The binder covered a mixed surface on a Roadblock/LC7 domain-containing protein from Halobacteria: the exposed edge of a beta sheet, the helices beside it and the neighbouring loops. All structures and binding effects described here were computed, and only experiments could confirm them.

Target sequence: MTEESSDQGADRPDSEDVADEVPGELLEYLRDSIGENLRAVAHYDRDAAMIEVDESVANSISDDHIEEVIDDLRLQDVSRTRQESLYEVGSLYCSIRAFDDALVVHFLQGDARGTMISLEPSTAPGLTEFIYDVLGILHEHSDQEINRAPQWMG

Starting binder, an 87-residue miniprotein: MEFVVEFFEDALPIEIGGKPFFIFNPGDSPEFIARALDFFFELFAELAEEEEEEEDEEDEEDEEERLARLLDAFARFLEEFRERREE

This is the structural model for those sequences.
Amino acid sequence: MTEESSDQGADRPDSEDVADEVPGELLEYLRDSIGENLRAVAHYDRDAAMIEVDESVANSISDDHIEEVIDDLRLQDVSRTRQESLYEVGSLYCSIRAFDDALVVHFLQGDARGTMISLEPSTAPGLTEFIYDVLGILHEHSDQEINRAPQWMG
Amino acid sequence: MEFVVEFFEDALPIEIGGKPFFIFNPGDSPEFIARALDFFFELFAELAEEEEEEEDEEDEEDEEERLARLLDAFARFLEEFRERREE
């Protein structure tokens, strides 16, 4: 069967310092499912980050500011550990922050590793399904502290 | 003001301004949670859109009043939805 593998030539993120093997599959999913509503994606570990930012967002935000955001995401492991210990409701694995101009979905993967996806606010419908899909991709292509979907997501 | 939804394995709190506002628990159905979140973010986007339209630099209690309306509408939606689920 001859299928056109539309790889779109997106083998190269903006940075060659890839934190781990989270692959073009995540980027392909985001482009297929979110399309123009995708503002930015970052996948990082303690030392490095793969960052892809839509051109319009890149024009309005400095590289230094982006680095500050990534560093802040890394530091959230401290807050996560305290919250998990205090409330005893399992691991914190994802958060959504809503701003006037963006939604920021943050997946915490442990050991200062994580994935951040920024979306246009109009991407509201189906956010839980989106989170489930991304978790599946992350579980298949990188190590995570959470090995299964939470019960309440079905 | 910052709205945050945090996904724990056994709970899903919604925080506003750094304070817990509402919490989903394992007994809540996935359908209820998905619809409530869709409603929350759609309402938030609607409020952001309205604020943009009448932007006129009154950076004061109008924002707090809008926030209070959002919180009330969301709380009523959640309570109403949860009651239907129990029937």

The binder's first strand paired with the target's sheet edge along Tyr93 to Ala98, while its first helix lay against the target around Ala124 to Thr128. Each candidate was made from, and compared with, the best design so far, called the template. All replacements were in the binder.

The first candidate combined Phe7Asp, Phe8Leu and Glu15Tyr, and ranked far worse. In the template, first-strand Phe7 packed against the target's Tyr93, Cys94, Ile96 and Ile131, and Phe8 against a patch including Val89 and Leu92. Glu15 only grazed the target. Putting a charge among nonpolar groups was probably costly, but the candidate had no reliable pose to confirm this.

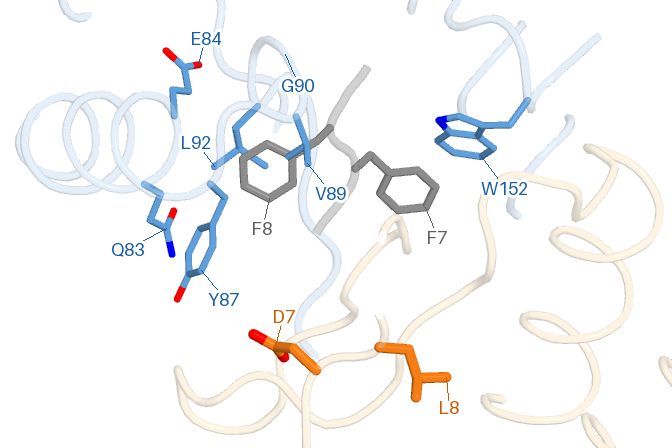
Phe8Leu and Phe7Asp, laid onto the template's pose near target Tyr87, Val89, Leu92 and Trp152, with old side chains gray, new ones orange and target residues blue. These views use one predicted model apiece and draw its polar contacts as dashes; the text counts only contacts that most of the models share.

Glu6Gln, Leu37Asn and Glu42Met together gave a poorer predicted binder. Strand residue Glu6 had hydrogen-bonded to target Gln83, while the two helix residues had only brushed the target. Glutamine can still form such a bond, so suspicion fell more on the helix replacements, though no pose could be trusted.

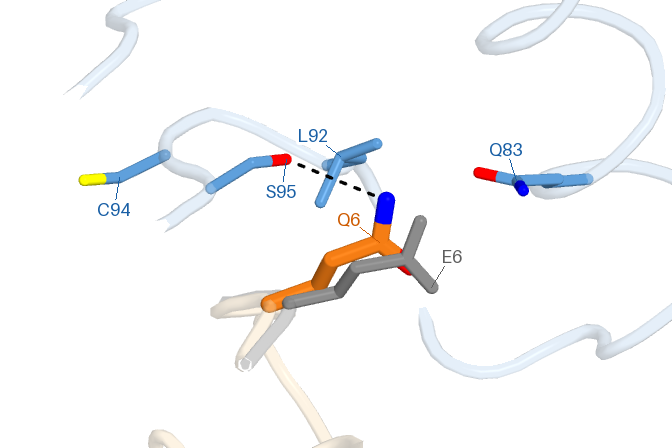
Glu6Gln beside target Gln83, Leu92, Cys94 and Ser95.

With Phe8Leu and Phe41Leu, the design was far less likely to bind, by the model. Phe41 had reached from the first helix to the target's Ile96, Ala98, Leu103, Ala124 and Leu127. Shrinking two rings at once may have removed too much packing, and the pose became uncertain.

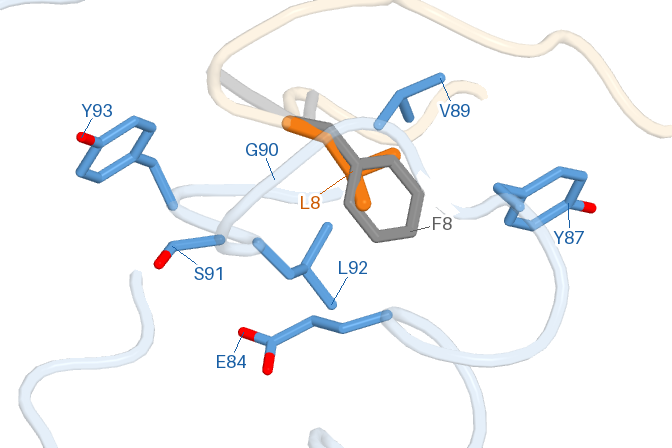
Phe8Leu near target Tyr87, Val89 and Leu92.

A candidate carrying Phe3Trp, Asp38Tyr, Phe41Val and Phe44Tyr ranked far worse. Binder Phe3 had paired with the backbone of target Ala98, Asp38 had rested on Pro125, and Phe44 on Ala98 and Phe99. With several neighbouring shapes altered and no dependable pose, no single cause could be assigned.

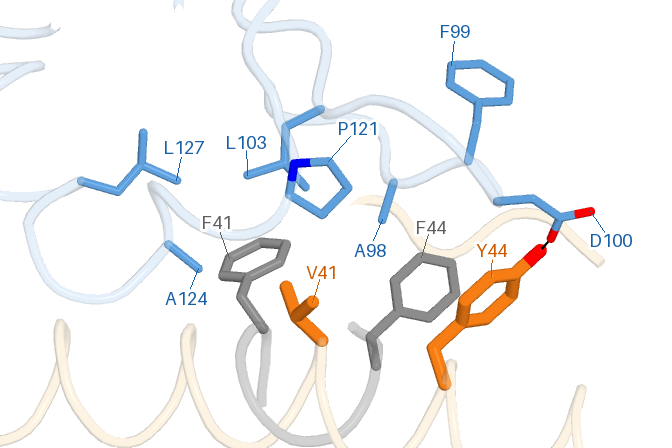
Phe41Val and Phe44Tyr near target Ala98, Leu103, Ala124 and Leu127.

Phe7Ile, Asp10Arg and Phe41Leu produced a far better predicted binder, which became the template. Ile7 kept the backbone bonds to target Tyr93 and Cys94, and its side chain exchanged Tyr93 and Ile96 for Trp152 and Met153. Its branched shape, well suited to strands, may have fitted better. Loop residue Arg10 held target Val89 as aspartate had, and Leu41 retained Ala124 and Leu127. The credit could not be divided, but leucine was evidently tolerable at 41, casting suspicion on Phe8Leu in the earlier pair.

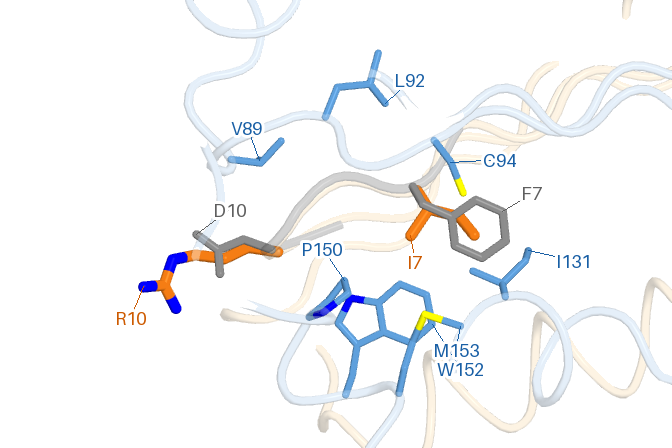
Phe7Ile and Asp10Arg with target Val89, Cys94, Ile131, Trp152 and Met153.

Glu2Leu alone ranked better and was carried forward. Glu2 had already lost its original salt bridge to target Arg97 and scarcely reached Ala98. Leucine bonded to the Ala98 backbone and packed against Ala98 and Phe99, apparently securing the end of the paired strand with nonpolar contact.

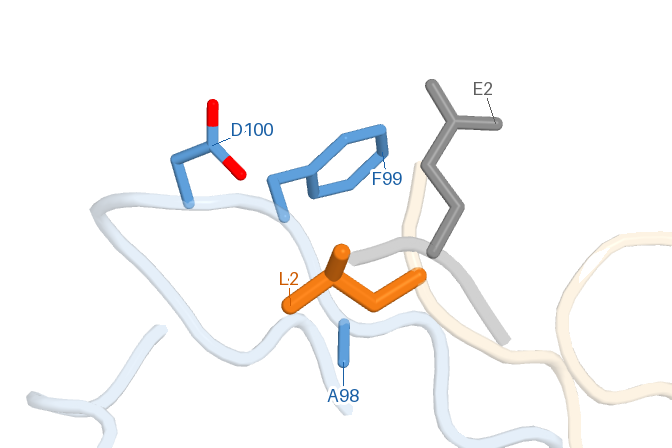
Glu2Leu beside target Ala98, Phe99 and Asp100.

Glu6His, Phe8Ser, Arg10Ala and Ala34Ile made binding less likely, by the model. His6 gained a hydrogen bond to target Ser95, and Ile34 reached Met153. However, Ser8 lost the ring's packing against target Tyr87 and Leu92, and Ala10 lost arginine's bond to the Glu88 backbone. The losses plausibly outweighed the gains, and every candidate lacking Phe8 had now ranked below its template.

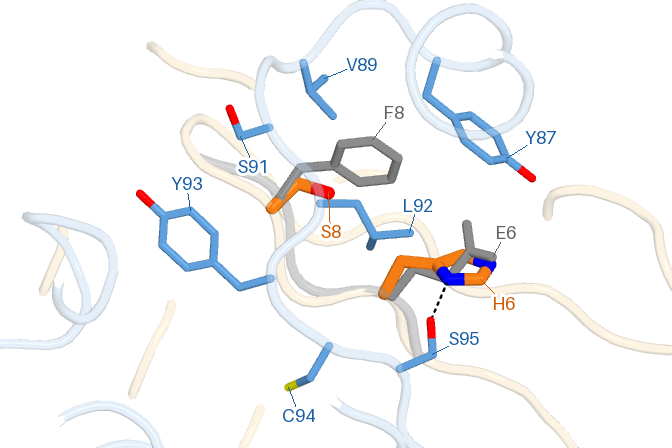
Phe8Ser and Glu6His near target Tyr87, Val89, Leu92 and Ser95.

The pair Pro30Ile and Glu63Arg ranked far worse. In the first helix, Ile30 touched target Trp152 just as proline had. In the second, Arg63 turned a like-charge approach to target Asp100 into a salt bridge. These contacts did not explain the decline, although proline may have helped to start its helix.

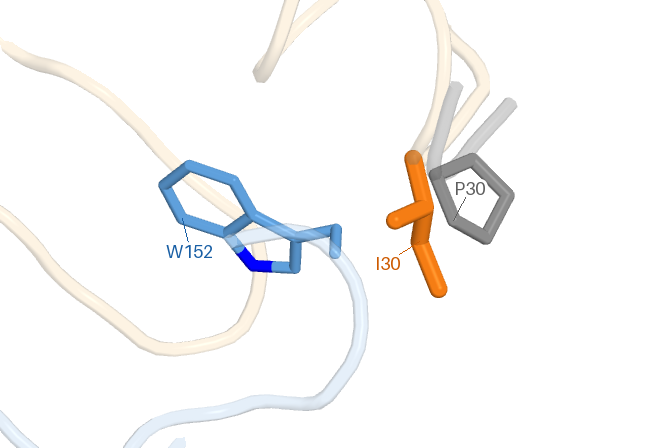
Pro30Ile against target Trp152.

Ala11Gly with Pro13Val, both in the second strand, yielded a better predicted binder and a new template. Glycine gave up alanine's packing on target Val89, while valine reached Tyr87, which proline had not steadily touched. Either that nonpolar contact or a less constrained backbone could have helped.

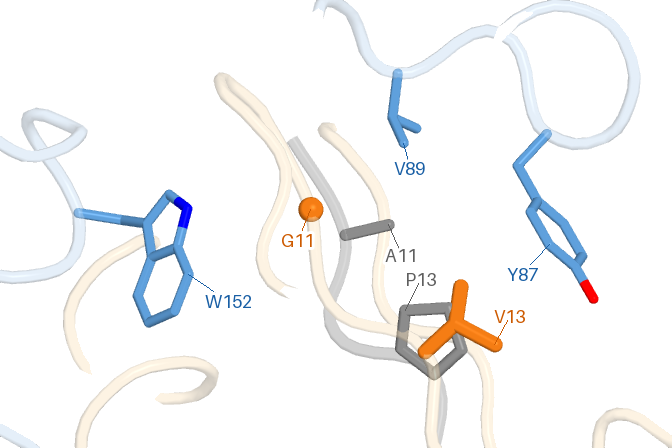
Ala11Gly and Pro13Val near target Tyr87, Val89 and Trp152.

The candidate with Met1Pro, Glu6Gln, Leu41Trp and Glu51Met was more likely to bind, by the model, and all four replacements were kept. Trp41 preserved leucine's packing on target Ile96, Ala124 and Leu127, and added a hydrogen bond to Thr128, as an indole ring can. Met51 removed a negative charge beside target Asp100 and packed there instead. Pro1 kept target Phe99 but released Arg97, and Gln6 still bonded to Gln83. Positions 41 and 51 offered the likeliest explanations, though neither was isolated.

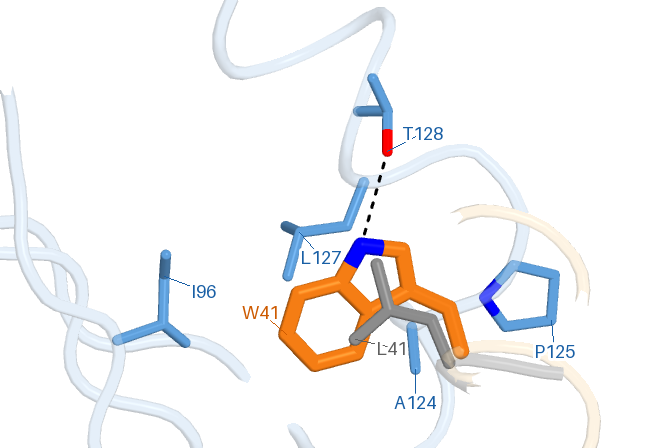
Leu41Trp among target Ile96, Ala124, Leu127 and Thr128.

Glu15Lys and Glu79Arg left the ranking about the same, so the template stood. Second-strand Lys15 traded a hydrogen bond to target Tyr87 for one to Gln83, while packing on Tyr87, seemingly an even exchange. Binder position 79 stayed clear of the target.

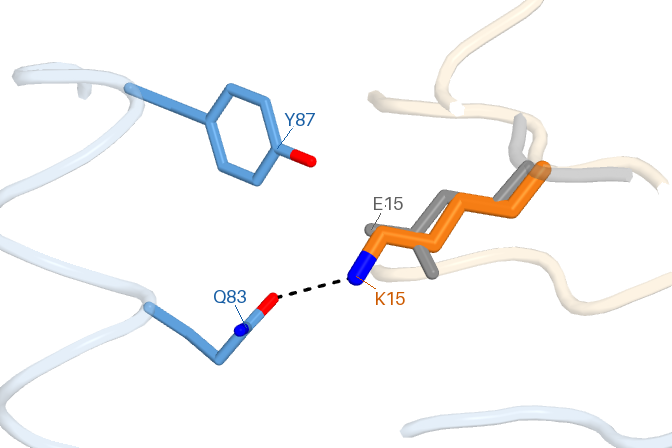
Glu15Lys with target Gln83 and Tyr87.

Ala45Asp, on its own, made a far poorer predicted binder. Both side chains lay against target Pro125, but that ring cannot satisfy a carboxylate, so the charge probably lost water without compensation. Aspartate also suits helices less well than alanine.

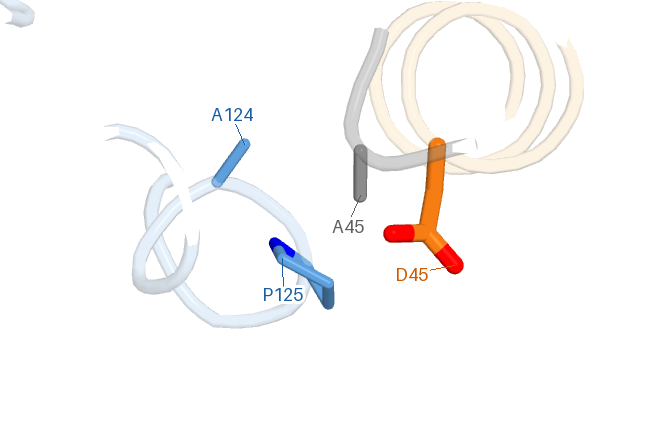
Ala45Asp facing target Ala124 and Pro125.

With Leu2Met, Ile7Val, Asn25Lys and Glu63Arg, the design ranked about level with the template and was not adopted. Met2 packed on target Ala98 and Phe99, and loop residue Lys25 on Val89, while the shorter Val7 lost Ile96, Ile131 and Met153. Gains and losses may have cancelled. Arg63 again bridged to target Asp100, this time without a decline, pointing to Pro30Ile as the likelier earlier liability.

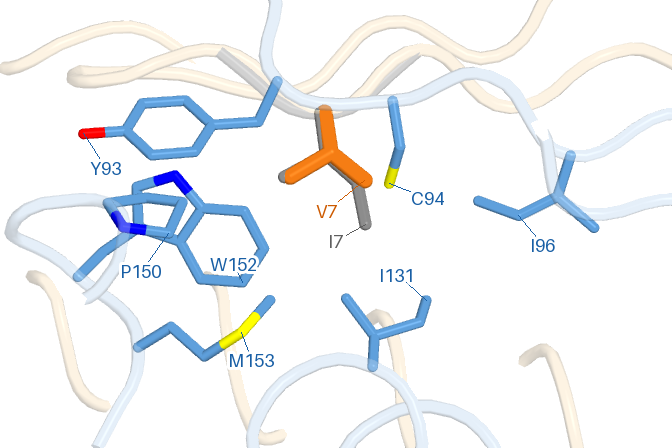
Ile7Val near target Cys94, Ile96, Ile131, Trp152 and Met153.

After the single replacement Phe3Glu, binding was far less likely, by the model. The backbone bond to target Ala98 survived, but side-chain packing on it vanished, and binder Leu2 and Phe44 lost target Phe99 and Pro121, respectively. The ring had apparently supported a nonpolar cluster that glutamate could not.

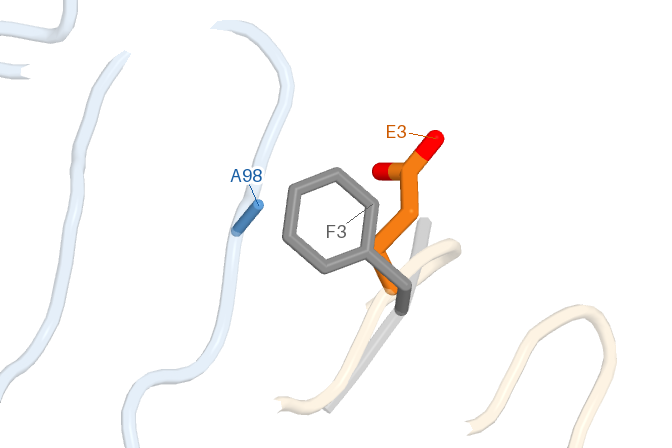
Phe3Glu beside target Ala98.

Ile33Leu and Leu67Tyr ranked far worse. First-helix Leu33 still touched target Trp152, and second-helix position 67 remained away from the interface. Binder Glu9 and Gly11 lost bonds to target Gln151 and Trp152, although Glu9 gained one to Trp152. Disturbed packing within the binder was possible, but the contacts gave no clear cause.

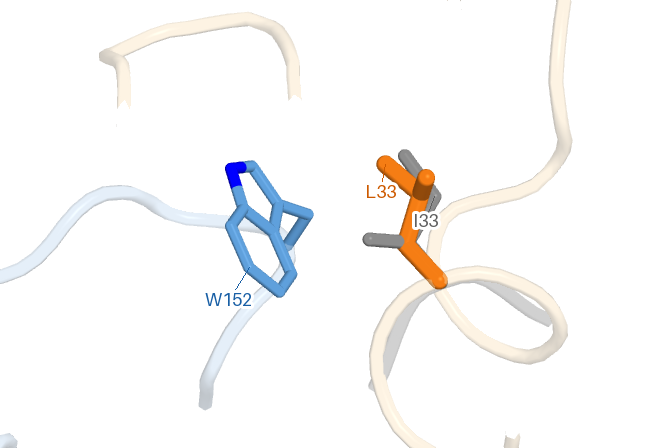
Ile33Leu against target Trp152.

The best design overall was the template completed by Met1Pro, Glu6Gln, Leu41Trp and Glu51Met. It also carried Glu2Leu, Phe7Ile, Asp10Arg, Ala11Gly and Pro13Val, and it ranked far better than the start, with a confidently predicted interface.

Final sequence: PLFVVQIFERGLVIEIGGKPFFIFNPGDSPEFIARALDFFWELFAELAEEMEEEEDEEDEEDEEERLARLLDAFARFLEEFRERREE

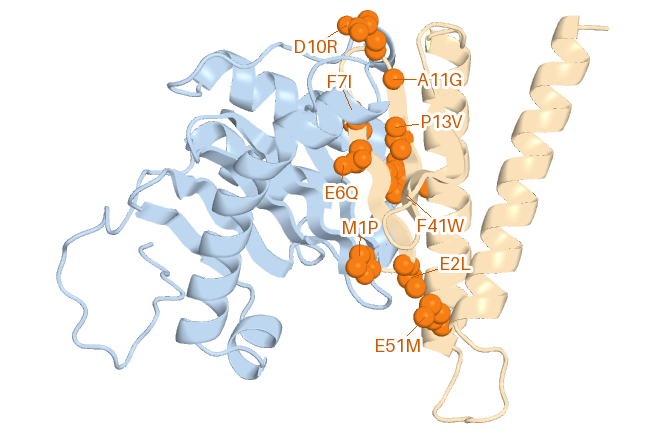
The final complex, with the target pale blue, the binder pale orange and side chains that differ from the start as orange spheres.

The predictions favored a binder strand paired with the target's Tyr93 to Ala98 edge and furnished with nonpolar side chains: leucine at 2 against Phe99, phenylalanine at 3 against Ala98, isoleucine at 7 between Cys94, Ile131 and Trp152, and phenylalanine at 8 over Tyr87, Val89 and Leu92. Valine at 13 extended the cover of Tyr87. Along the binder's helix, they favored tryptophan at 41 reaching target Thr128, alanine at 45 against Pro125 and a neutral residue at 51 beside Asp100, with Pro30 and Ile33 retained against Trp152. Several of these preferences rested on grouped replacements. The clearest things to avoid were acidic side chains at binder positions 3 and 45, followed more tentatively by aspartate at 7 and a smaller side chain at 8.